# Substitutions in a minibinder against ribosomal RNA small subunit methyltransferase E

Our target is ribosomal RNA small subunit methyltransferase E from unclassified Chloroflexota.

The target sequence, possibly a single domain: MNRFFIEPAQVAGPEVRLDGEIAHQLSRVLRLEAGDHILLLDGLGFEYEAELKAVLRQGKSDTATGEIIEKRPAAGEPHLQVTLYQALLKGEKFDVVLQKGTEVGVSRFVPILTERCVGQAARPDRWKKIVREAAEQSRRGKLPELVEKPLKLTEALDRIKSEGHLAFMAWEEETALSFHELPEGLSGLGILIGPEGGFSRKEAELAQAAGVQTLSLGKRILRAETAGPIATALALYQSGDM

The starting binder: MKSVKEEERAKEIRFLLNQLEFLAMILIRLARRRKGGGDGRDEERFRRLLRRFIRNFRRLIEVARER

Predicted starting complex, target first:
């Protein structure tokens, strides 16, 4: 069953009216017809199963209407709110972080710029599209937040302090603390993940001076696009959200 | 504004308390292992983490005393 995030105003009693990108996707890309069922998510904690009643293909202004068959609580949201502070990555690797981080249960993505980042331009419109599609496909009840403008490391550390939650920097040179030692019962957690080259010692010291502890993610070296989603999964497992 | 500044300070205090609580949990675990016949790695790890705890605690006091 195809899933779409909608505006609450698109639901009027037992009826739903779809236009714009959603109508284009269901009419032209998925080629759905009257009688087909879709799932709509309102962002208010509910999902609606709807049966399409009409699909109108009118050049540039496709529309669709449907009848709501069932309303039920949305599921698939963790209690632990993980903010992933991810350094920009080369090629399509940042896309992978967004896709897999969303699937696993990241609550907010904060792109960061660090010393060892290679010049990569921000792509906020592309990133938002990737996150939305991943959220629909993985049956998220809410859309993860995405900070569109990358932050410098110092700005990310300031944000971490203003959030008030426990936060860690994943650092391969760390030998005293490991991720399996995270406490249970967290409501929020910040995780800083470096680029392909990792964080420098100077950057780790800067984080430690701000109060952020560095953590090892294990005995093997994870690729930069793997580390964030895995760290998130481990944190959610510890909190009972898997 | 003063209330915004007070809220930001309260959040930084909470952040530091969370970091300190985490470090304390690990330090207690390490102290128990040292009594049970721990090795030099446990002792060195304890000393490094205790220094981190003291650093964060000093930062907490600084933040708490600001106006």
């Amino acid at each position: 069953m195809n899933r779409f995030f909608i505006e609450p105003a698109q639901v009027a009693g037992p009826e739903v009216r779809l236009d714009g990108e959603i109508a284009h996707q269901l009419s032209r890309v998925l080629r759905l017809e009257a009688g087909d069922h879709i799932l709509l998510l309102d962002g208010l904690g509910f999902e609606y199963e709807a049966e399409l009643k009409a699909v109108l293909r009118q050049g540039k202004s496709d529309t669709a209407t449907g009848e709501i068959i069932e309303k039920r609580p949305a599921a698939g949201e963790p209690h632990l709110q993980v903010t992933l502070y991810q350094a920009l990555l080369k090629g399509e690797k940042f896309d992978v972080v967004l896709q897999k981080g969303t699937e696993v249960g990241v609550s907010r993505f904060v792109p960061i710029l660090t010393e060892r980042c290679v010049g990569q331009a921000a792509r906020p419109d592309r990133w938002k599209k990737i996150v939305r599609e991943a959220a629909e496909q993985s049956r998220r009840g809410k859309l993860p937040e995405l900070v569109e403008k990358p932050l410098k490391l110092t700005e990310a550390l300031d944000r971490i302090k203003s959030e008030g939650h426990l936060a860690f920097m994943a650092w391969e040179e760390e030998t005293a603390l490991s991720f399996h030692e995270l406490p249970e019962g967290l409501s929020g957690l910040g995780i800083l993940i470096g680029p392909e080259g990792g964080f420098s010692r100077k950057e780790a010291e800067l984080a430690q001076a701000a109060g952020v502890q560095t953590l090892s993610l294990g005995k093997r070296i994870l690729r930069a696009e793997t580390a964030g989603p895995i760290a998130t999964a481990l944190a959610l497992y510890q909190s009972g959200d898997m | 504004m003063k209330s915004v500044k007070e809220e930001e300070r309260a959040k930084e205090i909470r952040f530091l308390l969370n970091q300190l609580e985490f470090l304390a949990m690990i330090l207690i675990r390490l102290a128990r292992r040292r009594k049970g016949g721990g090795d030099g790695r446990d002792e060195e790890r304890f000393r490094r983490l205790l220094r981190r705890f003291i650093r964060n605690f000093r930062r907490l006091i600084e933040v708490a005393r600001e106006r």

Every structure and binding effect here is a model's prediction, so experiments might tell a different story.

## K11→L/N56→R

Let's begin with the binder's K11, which rests against target S162, and its N56, which grazes target Q208, G211 and Q213. We make them leucine and arginine. The predicted effect is strongly negative. No reliable bound structure emerges, so contacts cannot tell us why. The starting design remains our parent, the best so far.

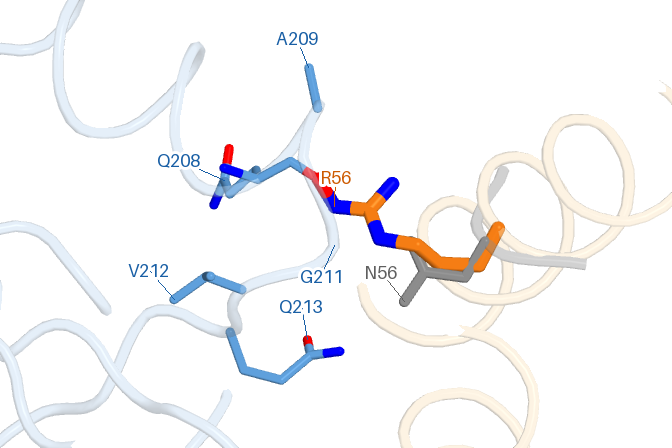
N56→R near target Q208, G211 and Q213, with the old side chain gray, the new one orange and target residues blue. Throughout, dashed lines are the polar contacts of just the one model drawn; a bond that most other predictions lack is treated as absent in the text.

## F22→M/L49→I

In the binder's first helix, F22 lies against target F168, L177, E181 and P183. In its second, L49 meets target A176 and L177. Putting in methionine and isoleucine is expected to reduce affinity. I49 keeps both partners, while M22 touches target L166, P183 and Q213. The missing ring may be the cost, despite a new salt bridge from binder R29 to target E181.

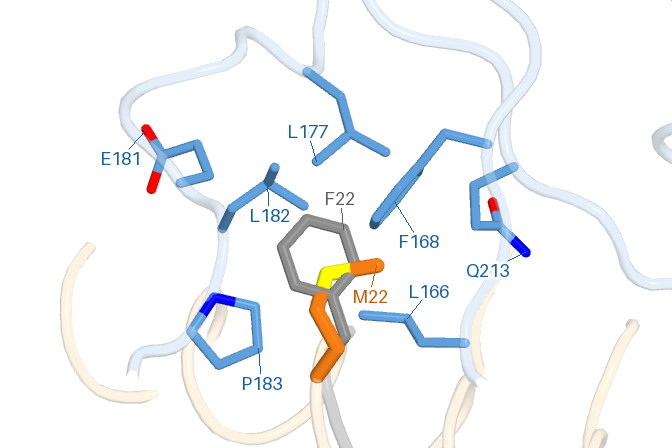
F22→M among target L166, F168, L177 and P183.

## L23→E/R48→Q

Now take binder L23, which leans on target Q213, and binder R48, which hydrogen-bonds to target T175. Changing them to glutamate and glutamine is predicted to impair binding severely, and the mutant cannot be placed with confidence. Burying a charge at position 23 could be costly, though either substitution might be responsible.

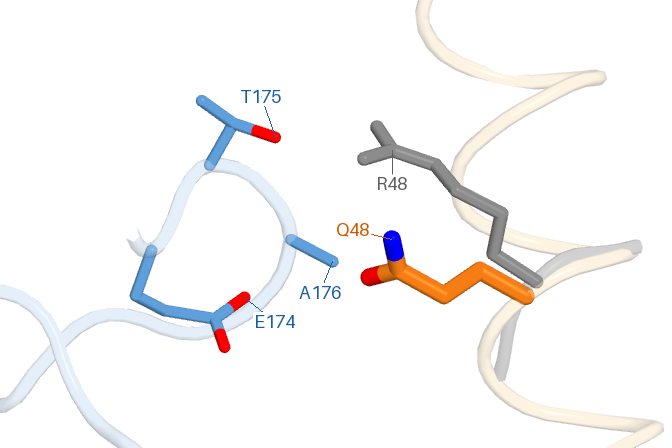
R48→Q, overlaid on the parent's pose, beside target E174, T175 and A176.

## F22→M

What about methionine alone, replacing the binder ring that covers target F168, L177, E181 and P183? This is expected to hurt. M22 reaches target L166, F168 and P183 but lets go of L177 and E181. A flexible chain probably covers this broad, largely hydrophobic patch less well than a flat ring.

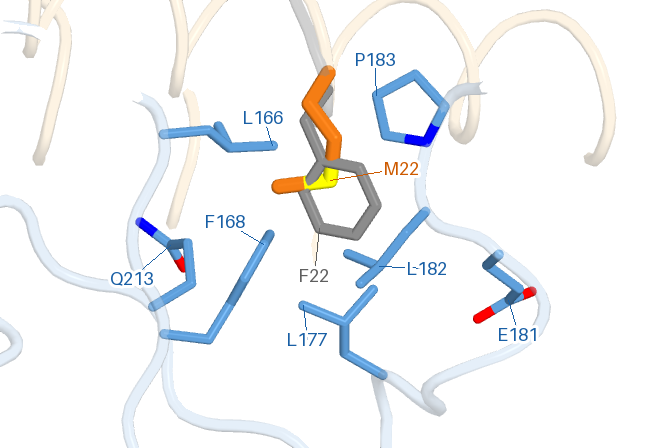
F22→M with target F168, L177, E181 and P183.

## F15→M/L49→F

Binder F15 nestles among target I160, K161, G164, G211 and V212, and shares a backbone hydrogen bond with G164. It becomes methionine, while binder L49, beside target A176 and L177, becomes phenylalanine. We get a large negative predicted effect and no dependable complex. A lost ring or crowding at position 49 could each explain it.

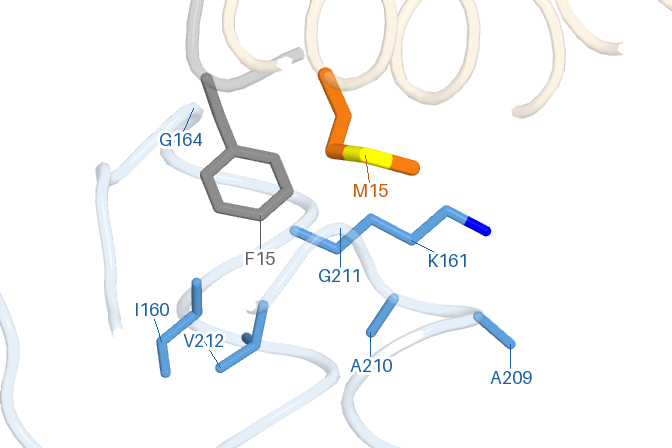
F15→M amid target I160, K161, G164 and V212.

## R14→Y/R52→H

Here tyrosine replaces binder R14, which brushes target G164, and histidine replaces binder R52, which forms a salt bridge with target E174. The pair is predicted to impair binding. Y14 settles against target G164 and H52 against target Q208. Histidine, shorter and mostly neutral, loses the salt bridge, which may matter even though binder R48 now pairs with E174.

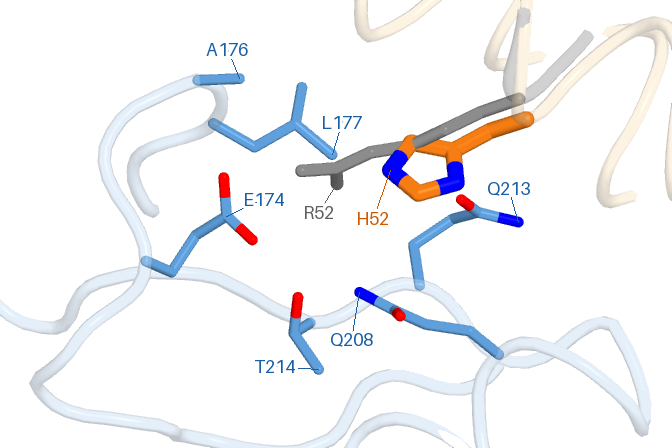
R52→H near target E174 and Q208.

## K11→N

We return to binder K11, resting on target S162, and try asparagine. The substitution is expected to enhance affinity, and this mutant becomes the parent. N11 hydrogen-bonds to the backbone of target S162 and touches both S162 and E163. A short amide seems well matched to this loop. Farther along, binder F22 gains target L215, and binder N56 bonds to the backbone of target G211.

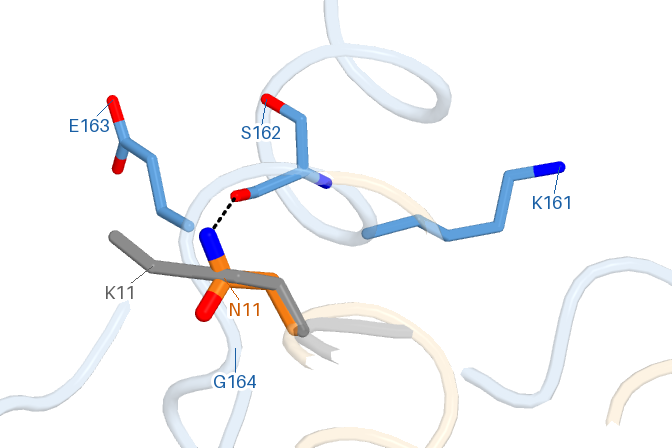
K11→N beside target S162 and E163.

## F15→I/L49→F

Next, isoleucine replaces binder F15, between the target segments around G164 and G211, and phenylalanine replaces binder L49, by target A176 and L177. This is expected to hurt badly, with no trustworthy bound arrangement. Both mutants carrying F49 also lack F15, so we cannot separate the effects.

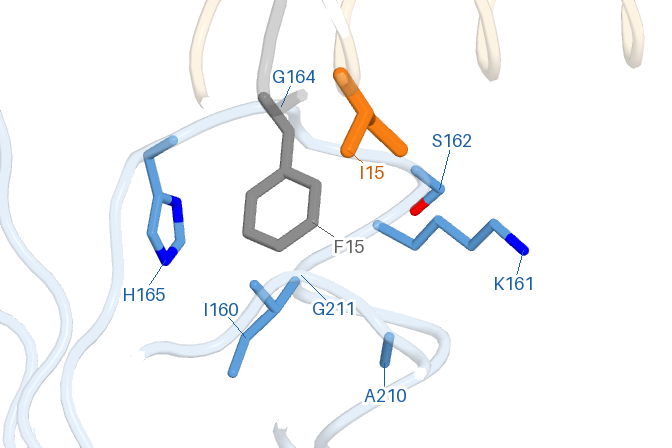
F15→I near target I160, K161, G164 and G211.

## E8→K/M25→R

Neither E8 nor M25, both in the binder's first helix, holds a steady target contact in this parent. With lysine and arginine there, the predicted effect is positive, and we carry both forward. K8 just skims target S162, R25 skims target P183, and binder N56 now lies against target G211. Such light contacts explain little. Perhaps the added positive charge suits nearby target E163 and E181.

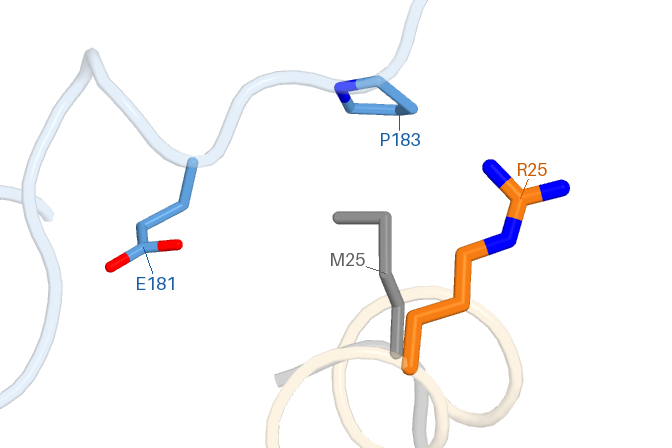
M25→R beside target E181 and P183.

## Q19→T/R52→K

Binder Q19 touches target L166 and G211 and hydrogen-bonds to the backbone of A167. Binder R52 pairs with target E174 and contacts Q213. Threonine and lysine in their places are expected to reduce affinity sharply. K52 keeps the salt bridge, but T19 bonds to the backbone of target G211 instead of A167, and binder N56 loses G211. Threonine may be too short to do glutamine's job.

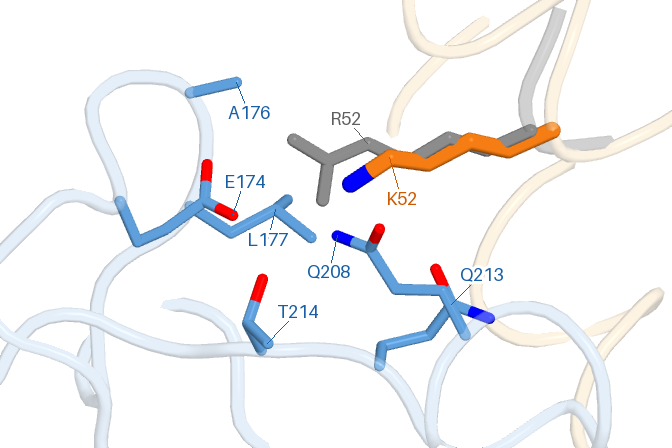
R52→K with target E174 and Q213.

## R52→Y

Suppose we change only binder R52, the partner of target E174 and Q213, to tyrosine. The predicted effect is negative. Y52 turns to target Q208 and hydrogen-bonds there, while binder R48 picks up target E174. Histidine behaves similarly, which suggests that this position prefers a long, positive side chain.

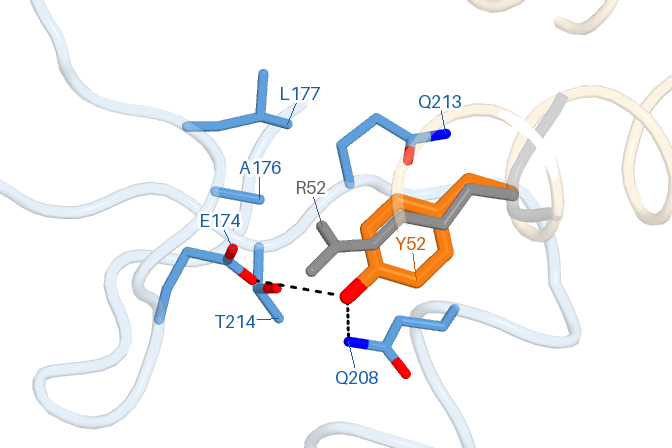
R52→Y near target E174, Q208 and Q213.

## L23→F

Binder L23, against target Q213, now grows into phenylalanine. That is predicted to impair binding greatly. The ring still touches Q213, and binder R52 gains hydrogen bonds, but binder F22 loses target L215 and binder N56 loses target G211. The extra bulk may shift how both helices sit.

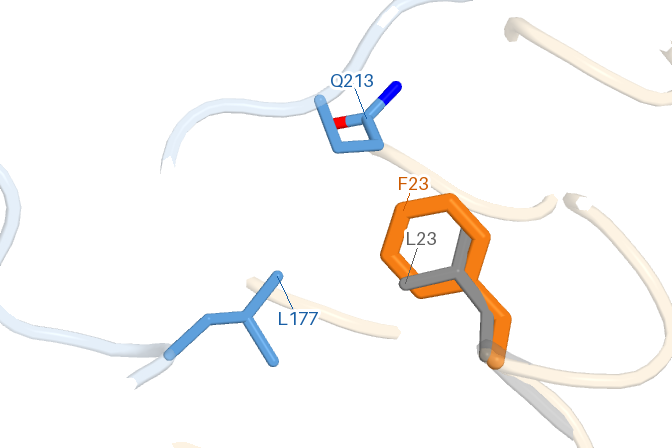
L23→F next to target L177 and Q213.

## E12→T/Q19→G

Binder E12 lies against target K161, their backbones hydrogen-bonded, while binder Q19 reaches target L166, A167 and G211. Substituting threonine and glycine is expected to hurt. T12 retains only the backbone bond, and G19 scarcely reaches L166. Both replacements for Q19 lose the A167 bond, a plausible shared cause, and glycine may also loosen the helix.

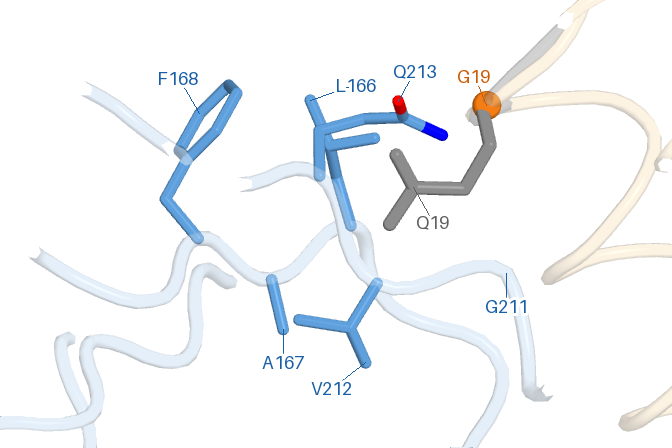
Q19→G with target L166, A167 and G211.

## E12→Y/R52→K

This time binder E12, on target K161, becomes tyrosine, and binder R52, paired with target E174, becomes lysine. Predicted binding is essentially unchanged, so we keep the parent. Y12 adds a hydrogen bond to the backbone of target A210 and K52 preserves the salt bridge, but binder F15 loses target K161 and its bond to G164. Gains and losses may cancel. Lysine looks tolerable here, which casts suspicion on threonine in Q19→T/R52→K.

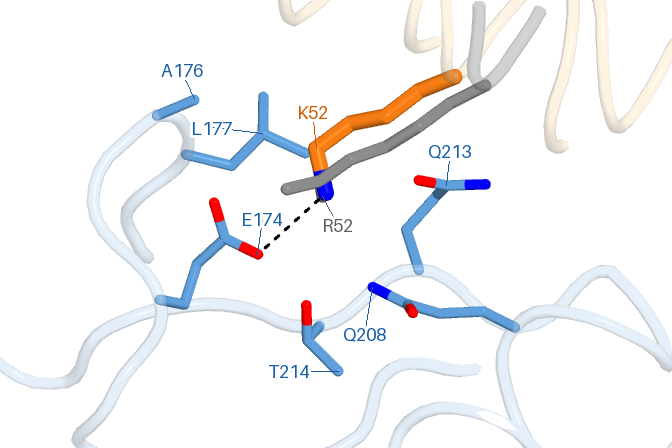
R52→K beside target E174 and L177.

## F15→I

Now we put isoleucine alone at binder F15, whose neighbors include target I160, G164 and V212. A steep reduction in affinity is expected, and no convincing complex forms. So this substitution is enough without L49→F. A smaller, branched side chain probably cannot fill the ring's space.

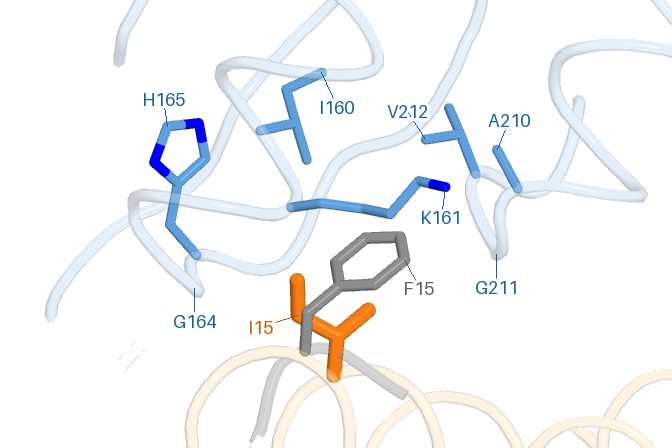
F15→I among target I160, G164, G211 and V212.

## L49→V/R59→L

On the binder's second helix, L49 contacts target A176 and L177, and R59 sits near target K161, another positive charge. Valine and leucine are predicted to improve binding, giving us a new parent. V49 only grazes the old partners, and L59 lightly touches target Q208 through G211. Binder R48 gains target A176, and binder R52 gains target L177. Relief of charge repulsion is plausible, as is valine making room for its neighbors, but neither is tested alone.

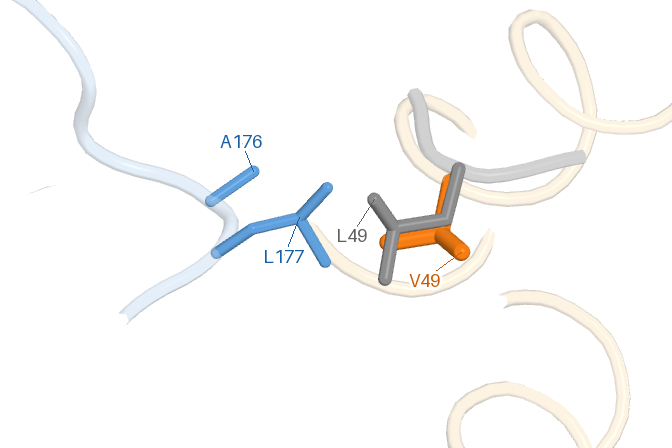
L49→V with target A176 and L177.

## L23→H

Consider histidine at binder L23, against target Q213. The predicted effect is strongly negative. H23 hydrogen-bonds to Q213, but binder N56 loses its own bond to that residue, and binder R52 loses target L177. Taken with glutamate and phenylalanine, this suggests a spot suited to a modest, nonpolar side chain.

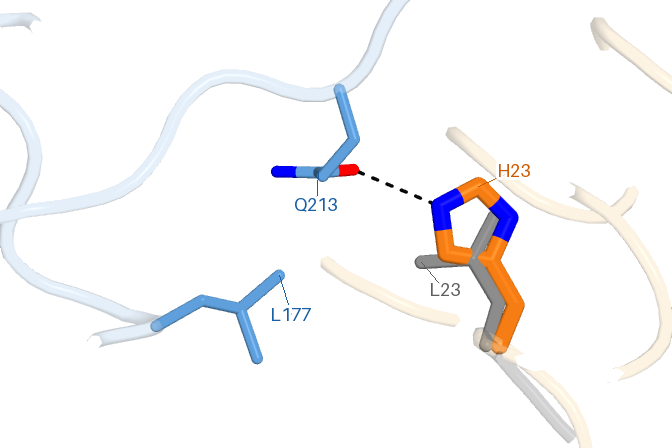
L23→H beside target L177 and Q213.

## What this target wants from a binder

Our best design carries E8→K/K11→N/M25→R/L49→V/R59→L. It has a confidently modelled interface and is predicted to bind far better than the starting design.

Its sequence: MKSVKEEKRANEIRFLLNQLEFLARILIRLARRRKGGGDGRDEERFRRVLRRFIRNFRLLIEVARER

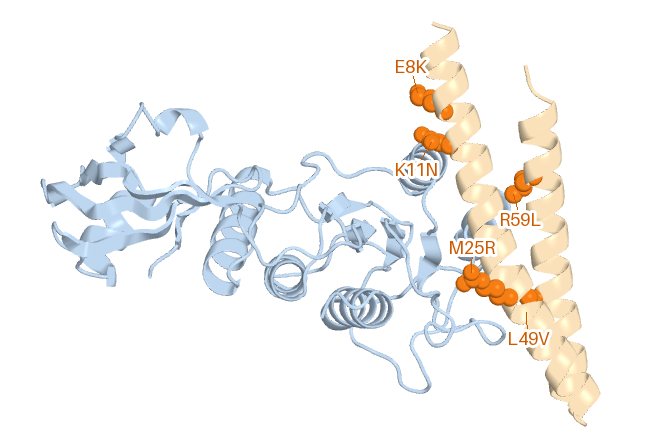
The final complex, with the target pale blue, the binder pale orange and side chains that differ from the start as orange spheres.

The predictions favor two aromatic anchors on the binder's first helix: F15 between the target segments around G164 and G211, and F22 over target F168, L177 and P183. Beside them, they favor leucine at binder position 23, against target Q213.

They also favor amides that reach the target's backbone, with binder N11, N18, Q19 and N56 bonding to target S162, G164, A167 and G211, respectively. On the second helix, long positive side chains meet acids, binder R52 with target E174 and binder R45 with target E181. For N18 and R45, which are never varied, we have only the modelled contacts. Binder K8 with R25, and V49 with L59, are favored as pairs.

What should we avoid? The predictions argue against trading either anchor for a smaller nonaromatic residue, putting a ring at position 23, or giving up the positive charge at 52. Less certainly, they argue against an acid at 23, a shorter residue at 19, and a positive charge at 59 next to target K161.